Editing an antibody Fv against the HicA toxin

The target is HicA, the toxin of a toxin-antitoxin system from Pseudomonadota.

Target sequence: MKSRHRKTLEAIFRTPTSAAVVFSDIEALVIHLGGQVLEREGSRVRLVLGDVQWRCHRPPSGKEAKKYQVEEAREFLQRAGVEP

Starting Fv, with the heavy chain (HC) and light chain (LC) each numbered sequentially: VH: DVQLQESGPSLVKPSQTLSLTCSVTGDSDDLAARSWIRKFPGNRLEYMGFVGYRDRTDYNPSLKSRISITRDTSKNQYYLDLNSVTTEDTATYYCANGDYDYWGQGTLVTVSA VL: DIVLTQSPATLSVTPGNSVSLSCRASQSVYKYLHWYQQKSHESPRLLIKYASTLASGIPSRFSGSGSGTDFTLSINSVETEDFGMYFCQQRVSPRVTFGGGTKLEIK

Folding the sequences together gives this model.
Amino acid sequence: MKSRHRKTLEAIFRTPTSAAVVFSDIEALVIHLGGQVLEREGSRVRLVLGDVQWRCHRPPSGKEAKKYQVEEAREFLQRAGVEP
Amino acid sequence: DVQLQESGPSLVKPSQTLSLTCSVTGDSDDLAARSWIRKFPGNRLEYMGFVGYRDRTDYNPSLKSRISITRDTSKNQYYLDLNSVTTEDTATYYCANGDYDYWGQGTLVTVSA
Amino acid sequence: DIVLTQSPATLSVTPGNSVSLSCRASQSVYKYLHWYQQKSHESPRLLIKYASTLASGIPSRFSGSGSGTDFTLSINSVETEDFGMYFCQQRVSPRVTFGGGTKLEIK
Repeated sequence: MKSRHRKTLEAIFRTPTSAAVVFSDIEALVIHLGGQVLEREGSRVRLVLGDVQWRCHRPPSGKEAKKYQVEEAREFLQRAGVEP
Repeated sequence: DVQLQESGPSLVKPSQTLSLTCSVTGDSDDLAARSWIRKFPGNRLEYMGFVGYRDRTDYNPSLKSRISITRDTSKNQYYLDLNSVTTEDTATYYCANGDYDYWGQGTLVTVSA
Repeated sequence: DIVLTQSPATLSVTPGNSVSLSCRASQSVYKYLHWYQQKSHESPRLLIKYASTLASGIPSRFSGSGSGTDFTLSINSVETEDFGMYFCQQRVSPRVTFGGGTKLEIK
């Protein structure tokens, strides 16, 4: 049985890049992994995991991340050593 | 829902190693970071450290020479070892999720000759 | 280390009245300040996250405010089940720290 966070991780790494990943699920995954979500001015957020950071813009509440954001999240997780 | 339960000895002698287990149910994945926190007599809380994905750890510098936090994902268990204890280590020990929304009930460990 | 100073150390209140608890940080923690309640023989319970967001299942009589270095937990119309310890916690970095606590007791 796969957890919600395991499912999110797999979705982020799926090819071709998914348009269905909800941004707040990415944030929840990072927190679950022991990272942080640091809110800045406006829609800006910085996700931190270990010594790796990802700066991005949070979409409106409940919306999917753009494909390029999913790709950036994937790269962020890879640099942090997280794999599906 | 996730449940965490601490277990281990309630009495440890000075200079020994304190070893505790955090057993987790309701969440069965190896992605979770779990933290150890202790509460001293007098209600002071101290973050001890965590272990997370790929066995990454972070330790409170005040404990770094004495602490080891490990996990066994097949058992969904997380372990705390604190070496060379003194009476100053008497506390209630808790494990918690990485976002601290769920905590175990805590286990009192007394260090006494 | 980021030091969190809670005041007062003890707060006596008659049920039905409102109270405010203070937490001050030694340096800015932005809004990454969280509040916990701990009653006798219980584990800490998350009340407020990110300075002002109620945690799931927490009654609306609890509220939080502040940013930077000065934070307040408010309890509107204190109920008998609210007596106990209250702690603030910062999570600006992985190494979290806690305040010394405020004991809320019946007057």

All structures and effects on binding described here are computed rather than measured, and they may be mistaken.

1. What happens on changing HC Leu31 to Lys, LC Tyr30 to Phe and LC Ser93 to Arg together? Predicted affinity falls sharply. In the parent sequence, HC Leu31 in CDR-H1 rests against the target's helical residues His5, Arg6, Leu9 and Leu33, while LC Tyr30 and Ser93 only graze target Arg40 and Gln36, respectively. The variant cannot be placed reliably on the target. A charge replacing the well-packed leucine is a plausible cause, but this step does not separate the edits.

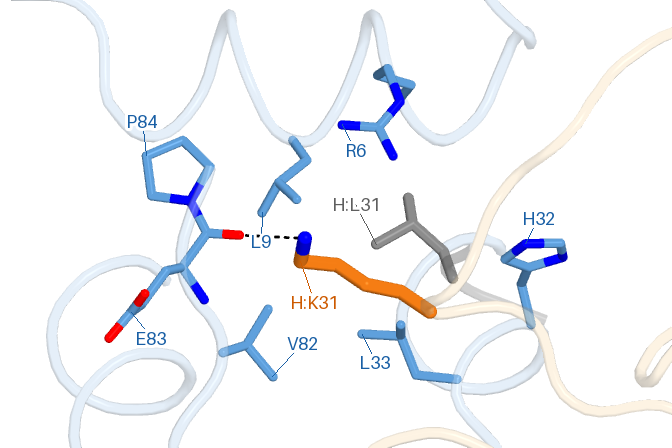
HC Leu31 to Lys, with the old side chain gray, the new one orange and target residues, including Arg6, Leu9 and Leu33, blue. Each close-up shows one of several predicted models, with close polar atoms joined by dashes; the description keeps to bonds found in a majority of the models.

2. How does the Fv respond to HC Asp29 to Glu, HC Tyr53 to Asp and HC Asp99 to Thr? The predicted effect is strongly negative. Beforehand, HC Asp29 hydrogen-bonds to target Ser3 and His32, and HC Asp99 lies against target Ile31. HC Tyr53 in CDR-H2 covers target Leu33 and Val82 and bonds to the Glu83 backbone. A carboxylate would probably suit that nonpolar patch poorly, though without a dependable model of the variant any of the edits could be responsible.

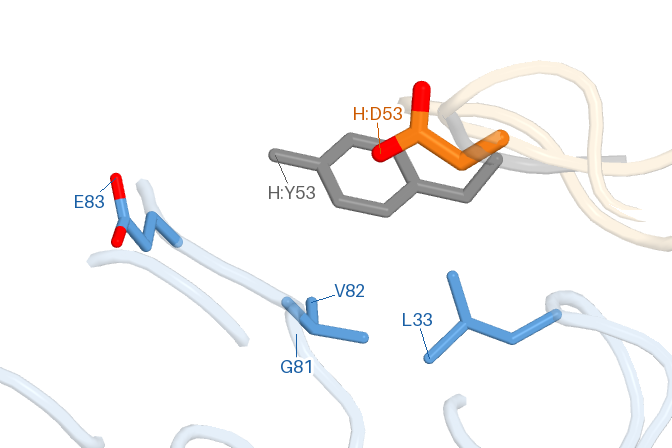
HC Tyr53 to Asp, overlaid on the parent's pose beside target Leu33, Val82 and Glu83.

3. What does HC Leu31 to Lys do alone? It is predicted to destabilize the complex severely, and no trustworthy binding arrangement emerges. This edit is therefore enough to cause a large loss without its companions from step 1. Lysine presumably gives up hydrophobic packing with target Leu9 and Leu33 while bringing a positive charge close to target Arg6.

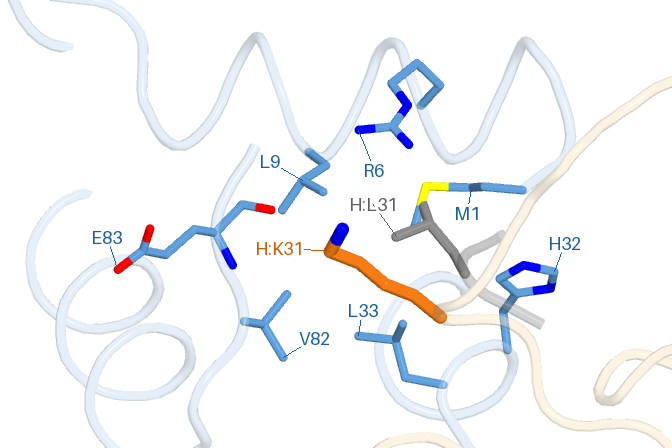
HC Leu31 to Lys among target Arg6, Leu9, His32 and Leu33.

4. How does an aromatic ring fare there, with HC Leu31 to Tyr? Computed binding goes down. The tyrosine retains contact with target Arg6, Leu9 and Leu33, leaves His5, reaches Met1 and Val82, and hydrogen-bonds to the Glu83 backbone. Its neighbours lose out, however: HC Asp29 gives up its bond to target Ser3, HC Asp30 its salt bridge to Arg6, and HC Tyr53 its own bond to Glu83. The larger ring seems to fit only by disturbing the polar contacts around it.

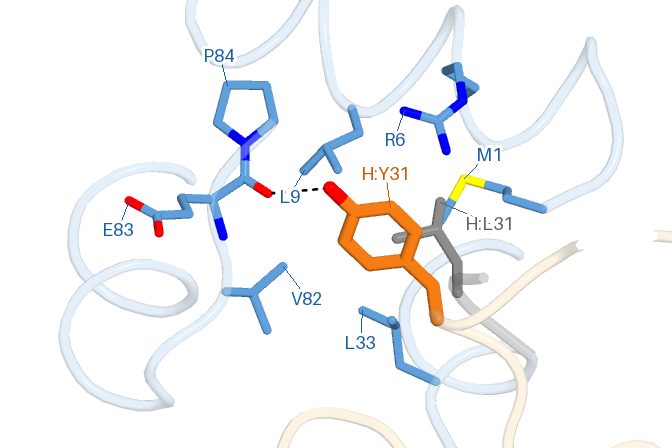
HC Leu31 to Tyr, with target Met1, Arg6, Leu9, Leu33, Val82 and Glu83.

5. What follows from HC Asp30 to Leu, HC Arg54 to Gly and HC Gly98 to Phe? The combination is predicted to be neutral and is not kept. HC position 30 loses its salt bridge to target Arg6, and HC position 54 its packing and hydrogen bond at target Gly81. In CDR-H3, the phenylalanine settles against target Gly34, whereas glycine only brushed Ile31. New packing may offset the losses, or each change may matter little.

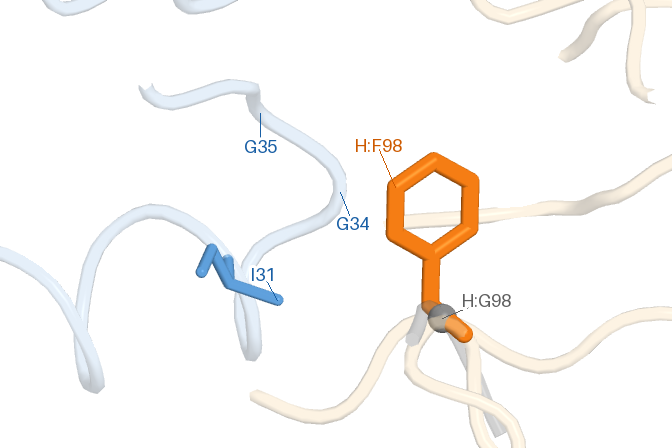
HC Gly98 to Phe near target Ile31, Gly34 and Gly35.

6. What is the effect of HC Tyr53 to Leu in CDR-H2? The edit is predicted to be deleterious. Leucine still meets target Val82, but it no longer reaches Leu33 and has no hydroxyl to offer the Glu83 backbone. HC Leu31 also loses touch with target His5. Hydrophobic character alone appears insufficient here, since tyrosine adds both reach and a polar tip.

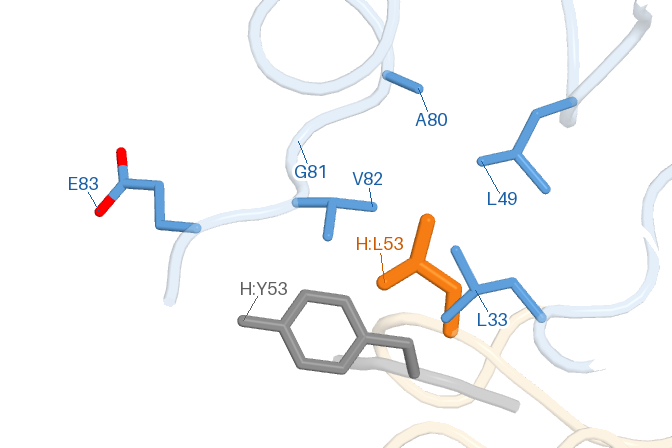
HC Tyr53 to Leu beside target Leu33, Val82 and Glu83.

7. What comes of LC Tyr32 to Asn in CDR-L1? Predicted affinity rises, and this variant becomes the parent sequence. Like tyrosine, asparagine contacts target Leu38 and hydrogen-bonds to the backbone of Glu39, although it gives up packing against Glu39. LC Tyr50 takes over that packing, and LC Tyr30 reaches target Glu41. A compact amide may satisfy the target strand's backbone while letting neighbouring side chains approach.

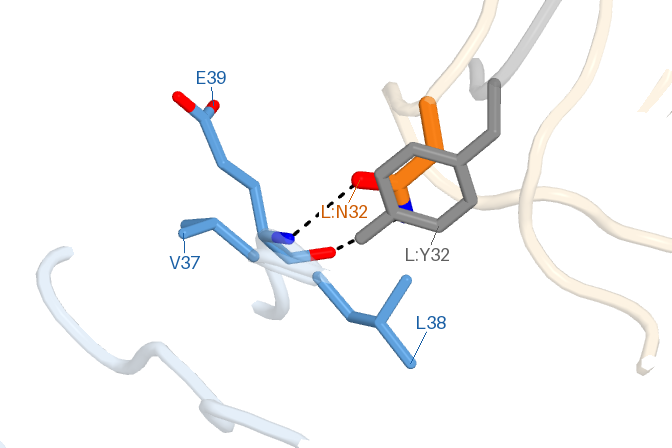
LC Tyr32 to Asn alongside target Val37, Leu38 and Glu39.

8. How do HC Asp27 to Tyr, HC Tyr53 to Lys and LC Tyr50 to Leu act together? Computed binding drops steeply, leaving no reliable structure of the complex. In the parent, HC Asp27 hardly meets target His32, but HC Tyr53 covers target Leu33 and Val82, and LC Tyr50 in CDR-L2 bonds to the target's Val37 backbone and leans on Glu39. Losing the tyrosines is the likelier cause, though their shares are unknown.

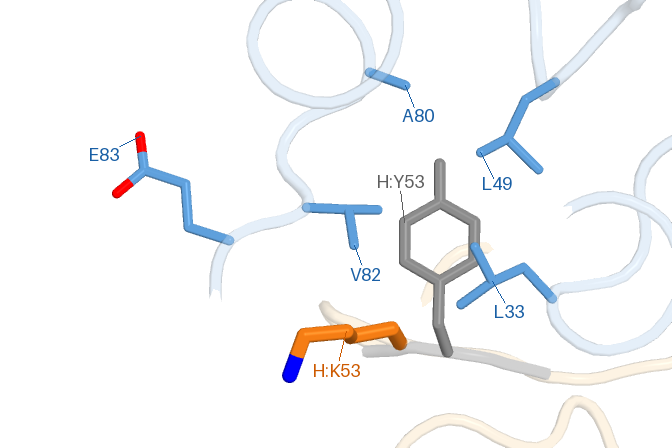
HC Tyr53 to Lys, with target Leu33, Leu49, Val82 and Glu83.

9. What does a negative charge do in CDR-L3, with LC Val92 to Glu? It is predicted to stabilize the complex, so the edit joins the parent sequence. Valine only skims target Gln36 and Leu38, whereas glutamate forms a salt bridge with Arg40 on the same strand. That charge pair apparently outweighs the lost contact between LC Tyr30 and target Glu41.

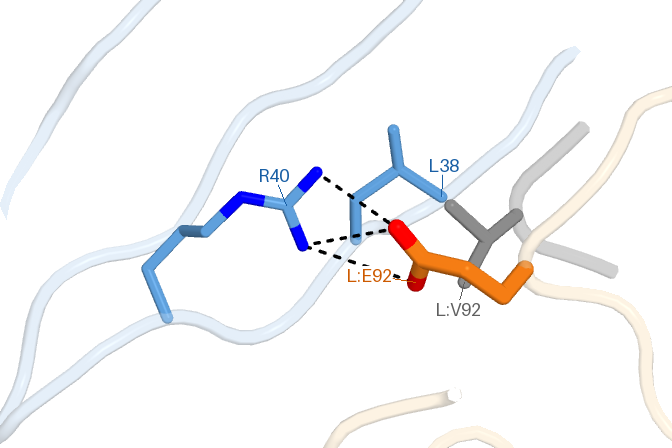
LC Val92 to Glu near target Leu38 and Arg40.

10. What results from HC Asp99 to Pro, LC Pro94 to Gln and LC Val96 to Pro, all in the third CDR loops? The predicted effect is positive, and all three are carried forward. Their own contacts hardly change: HC position 99 stays against target Ile31, LC position 94 still grazes target Gln36, and LC position 96 has no lasting partner on the target. Elsewhere, LC Ser93 gains a backbone hydrogen bond to target Gln36, and LC Asn32 gains packing with Glu39. Altered loop shape may be the reason, but no single edit can take the credit.

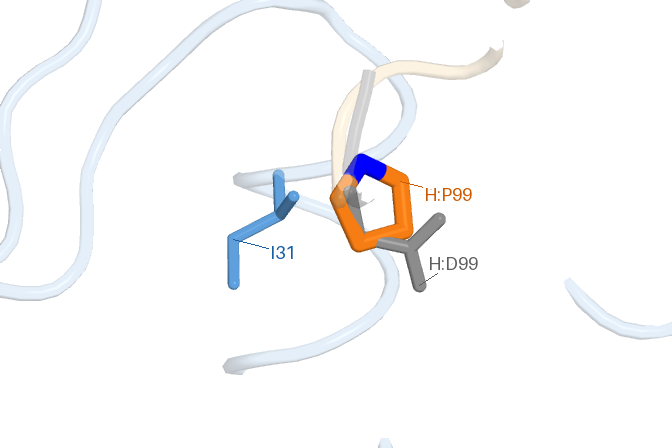
HC Asp99 to Pro next to target Ile31.

11. How does a small polar side chain behave in CDR-H1, with HC Leu31 to Ser? Predicted affinity falls a long way. Serine touches target Met1 and bonds to His32, but leucine's packing against His5, Arg6, Leu9 and Leu33 is gone. HC Asp29 shifts from target Ser3 to Met1 and Lys2, and HC Asp30 loses its salt bridge to Arg6. Together with lysine and tyrosine, serine suggests that this site needs both leucine's size and its nonpolar character.

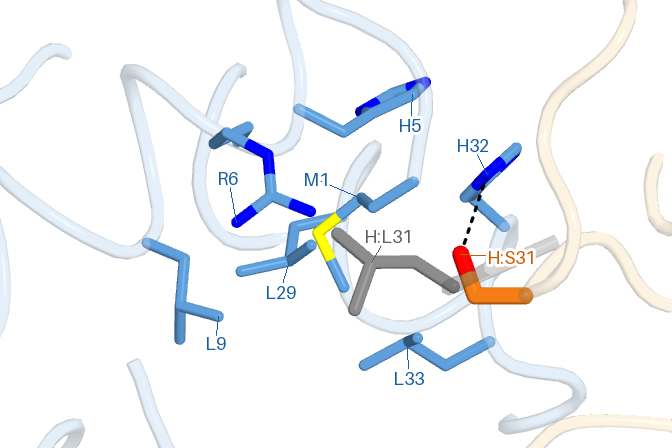
HC Leu31 to Ser among target Met1, His5, Arg6, Leu9, His32 and Leu33.

12. What does HC Gly52 to Ser do in CDR-H2? Computed binding is essentially unchanged, so glycine stays. Where glycine had no persistent contact, serine hydrogen-bonds to the backbone of target Leu33. Meanwhile HC Tyr53 trades its bond to the target's Glu83 backbone for one to Ala80, HC Leu31 parts from target His5, and LC Asn32 from Leu38. Gains and losses seem to cancel.

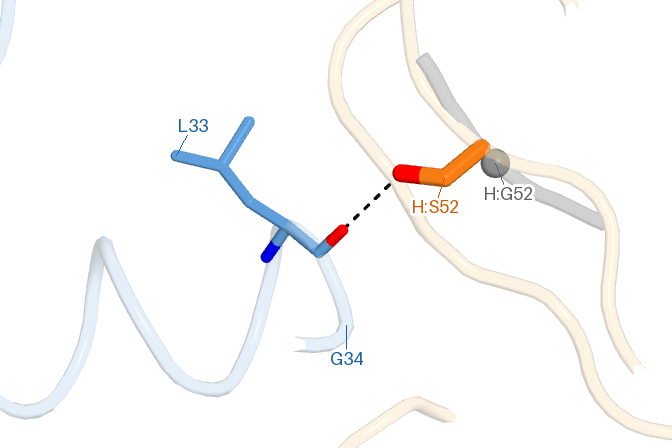
HC Gly52 to Ser beside target Leu33 and Gly34.

13. What happens with HC Ala33 to Pro, LC Asn32 to Lys and LC Ser93 to Asn? The set is predicted to be highly deleterious, and the variant's placement is too uncertain to interpret. Each original residue makes a hydrogen bond involving backbone: HC Ala33 with target His32, LC Asn32 with target Glu39, and LC Ser93 with target Gln36. The edits may therefore disturb the hold of both chains at once.

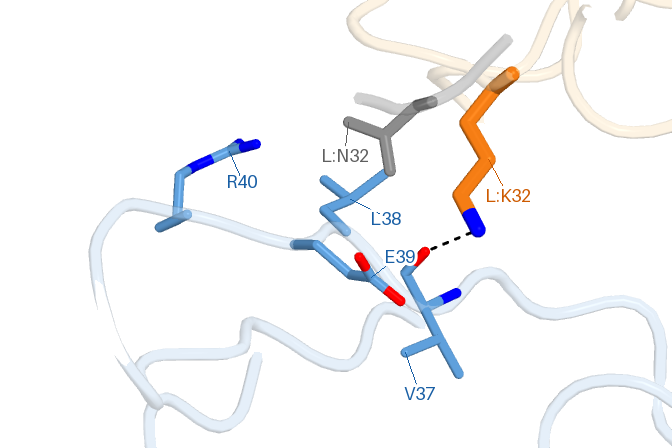
LC Asn32 to Lys alongside target Val37, Leu38, Glu39 and Arg40.

14. Where do HC Ala33 to Leu, HC Pro99 to Met and LC Arg91 to Thr lead? They are predicted to destabilize the complex greatly. Yet HC position 33 keeps its backbone bond to target His32 and adds packing against target Leu33 and Gly34. The methionine still meets target Ile31, and the threonine preserves the backbone bond to target Gln36. The contacts do not explain this loss.

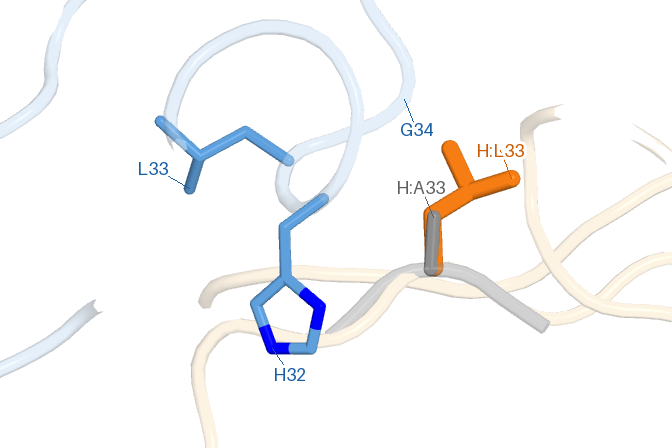
HC Ala33 to Leu, with target His32, Leu33 and Gly34.

15. How does HC Asp29 to Val in CDR-H1 turn out? Computed binding goes down sharply. Aspartate sits against target Ser3 and hydrogen-bonds to both Ser3 and His32, while valine holds no stable contact. With no other contacts changing, the loss probably reflects the missing carboxylate, whose bonds a nonpolar side chain cannot replace.

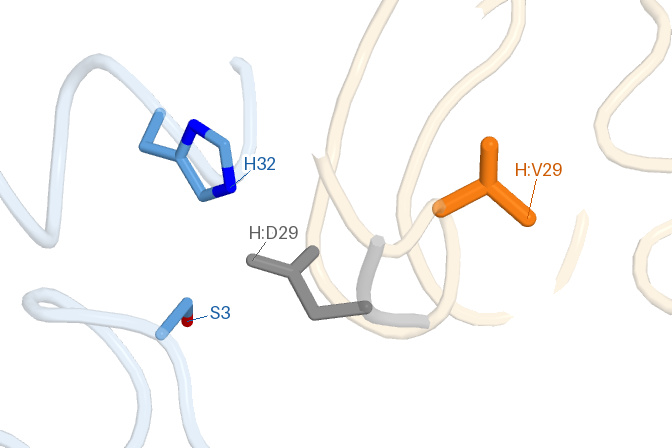
HC Asp29 to Val near target Ser3 and His32.

16. What does HC Ala33 to Pro in CDR-H1 do by itself? The predicted effect is large and negative, so this edit alone could account for step 13. Proline presses against target Leu33 and Gly34, but the backbone-to-backbone bond with target His32 disappears, as might be expected of a residue with no amide hydrogen. LC Asn32 also loses its contacts with target Leu38 and Glu39. Since leucine kept the bond in step 14 and that variant also fared badly, added bulk may be a further problem.

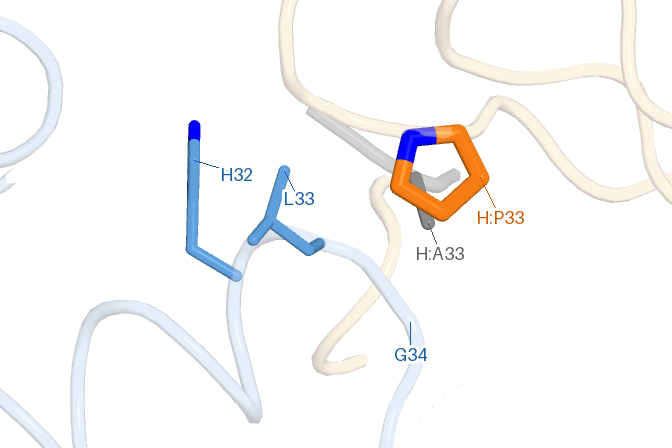
HC Ala33 to Pro beside target His32, Leu33 and Gly34.

17. What is the consequence of HC Arg54 to Leu in CDR-H2? Predicted affinity holds about level, and the parent sequence is retained. Arginine's hydrogen bond to the backbone of target Gly81 gives way to a glancing contact. In agreement with step 5, that bond appears to contribute little.

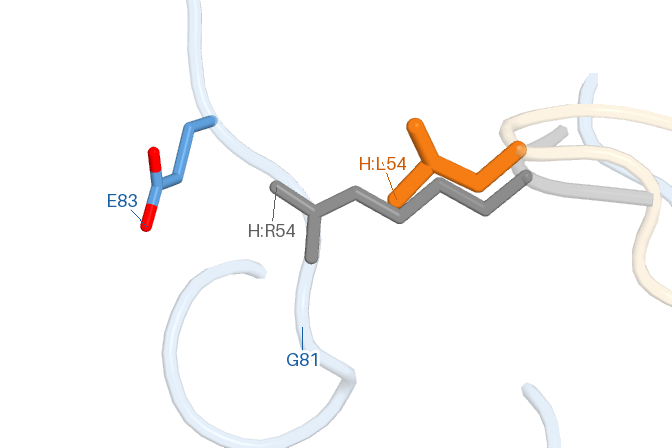
HC Arg54 to Leu near target Gly81 and Glu83.

The best design combines LC Tyr32 to Asn, LC Val92 to Glu, LC Pro94 to Gln, LC Val96 to Pro and HC Asp99 to Pro. Its predicted binding is far better than that of the starting Fv, and its interface is modelled with confidence.

Final sequence: VH: DVQLQESGPSLVKPSQTLSLTCSVTGDSDDLAARSWIRKFPGNRLEYMGFVGYRDRTDYNPSLKSRISITRDTSKNQYYLDLNSVTTEDTATYYCANGPYDYWGQGTLVTVSA VL: DIVLTQSPATLSVTPGNSVSLSCRASQSVYKNLHWYQQKSHESPRLLIKYASTLASGIPSRFSGSGSGTDFTLSINSVETEDFGMYFCQQRESQRPTFGGGTKLEIK

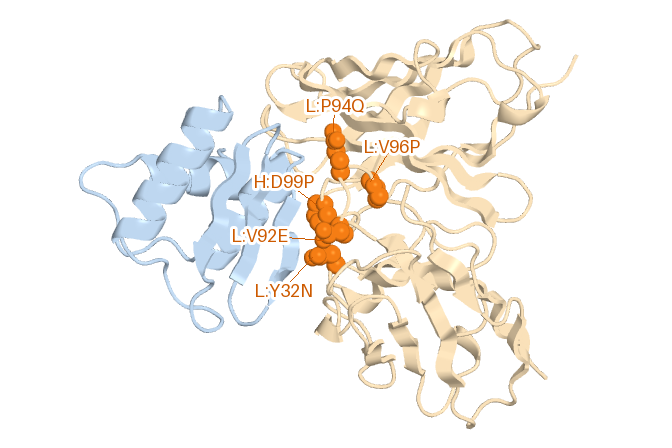
The whole final complex, with the target pale blue, the binder pale orange and the side chains that differ from the start as orange spheres.

Against HicA's helices and nearby loops, the predictions favor a medium-sized hydrophobic side chain at HC Leu31, a hydrogen-bond acceptor at HC Asp29, and an aromatic ring with a polar tip at HC Tyr53. They also favor HC Ala33, whose backbone can pair with target His32 and whose small size may help.

Along the target strand from Gln36 to Arg40, they favor a compact amide at LC Asn32 and an acidic side chain at LC Glu92, opposite target Arg40. LC Tyr50 and the backbone bonds of LC Arg91 and Ser93 complete this side of the modelled interface, while HC Pro99, LC Gln94 and LC Pro96 are supported only as a group.

HC position 54 appears tolerant of change. The predictions disfavor a positive, bulky or small polar residue at HC position 31, valine in place of HC Asp29, proline at HC position 33, and removal of the HC Tyr53 ring. They also give little reason to add a contact that displaces established ones.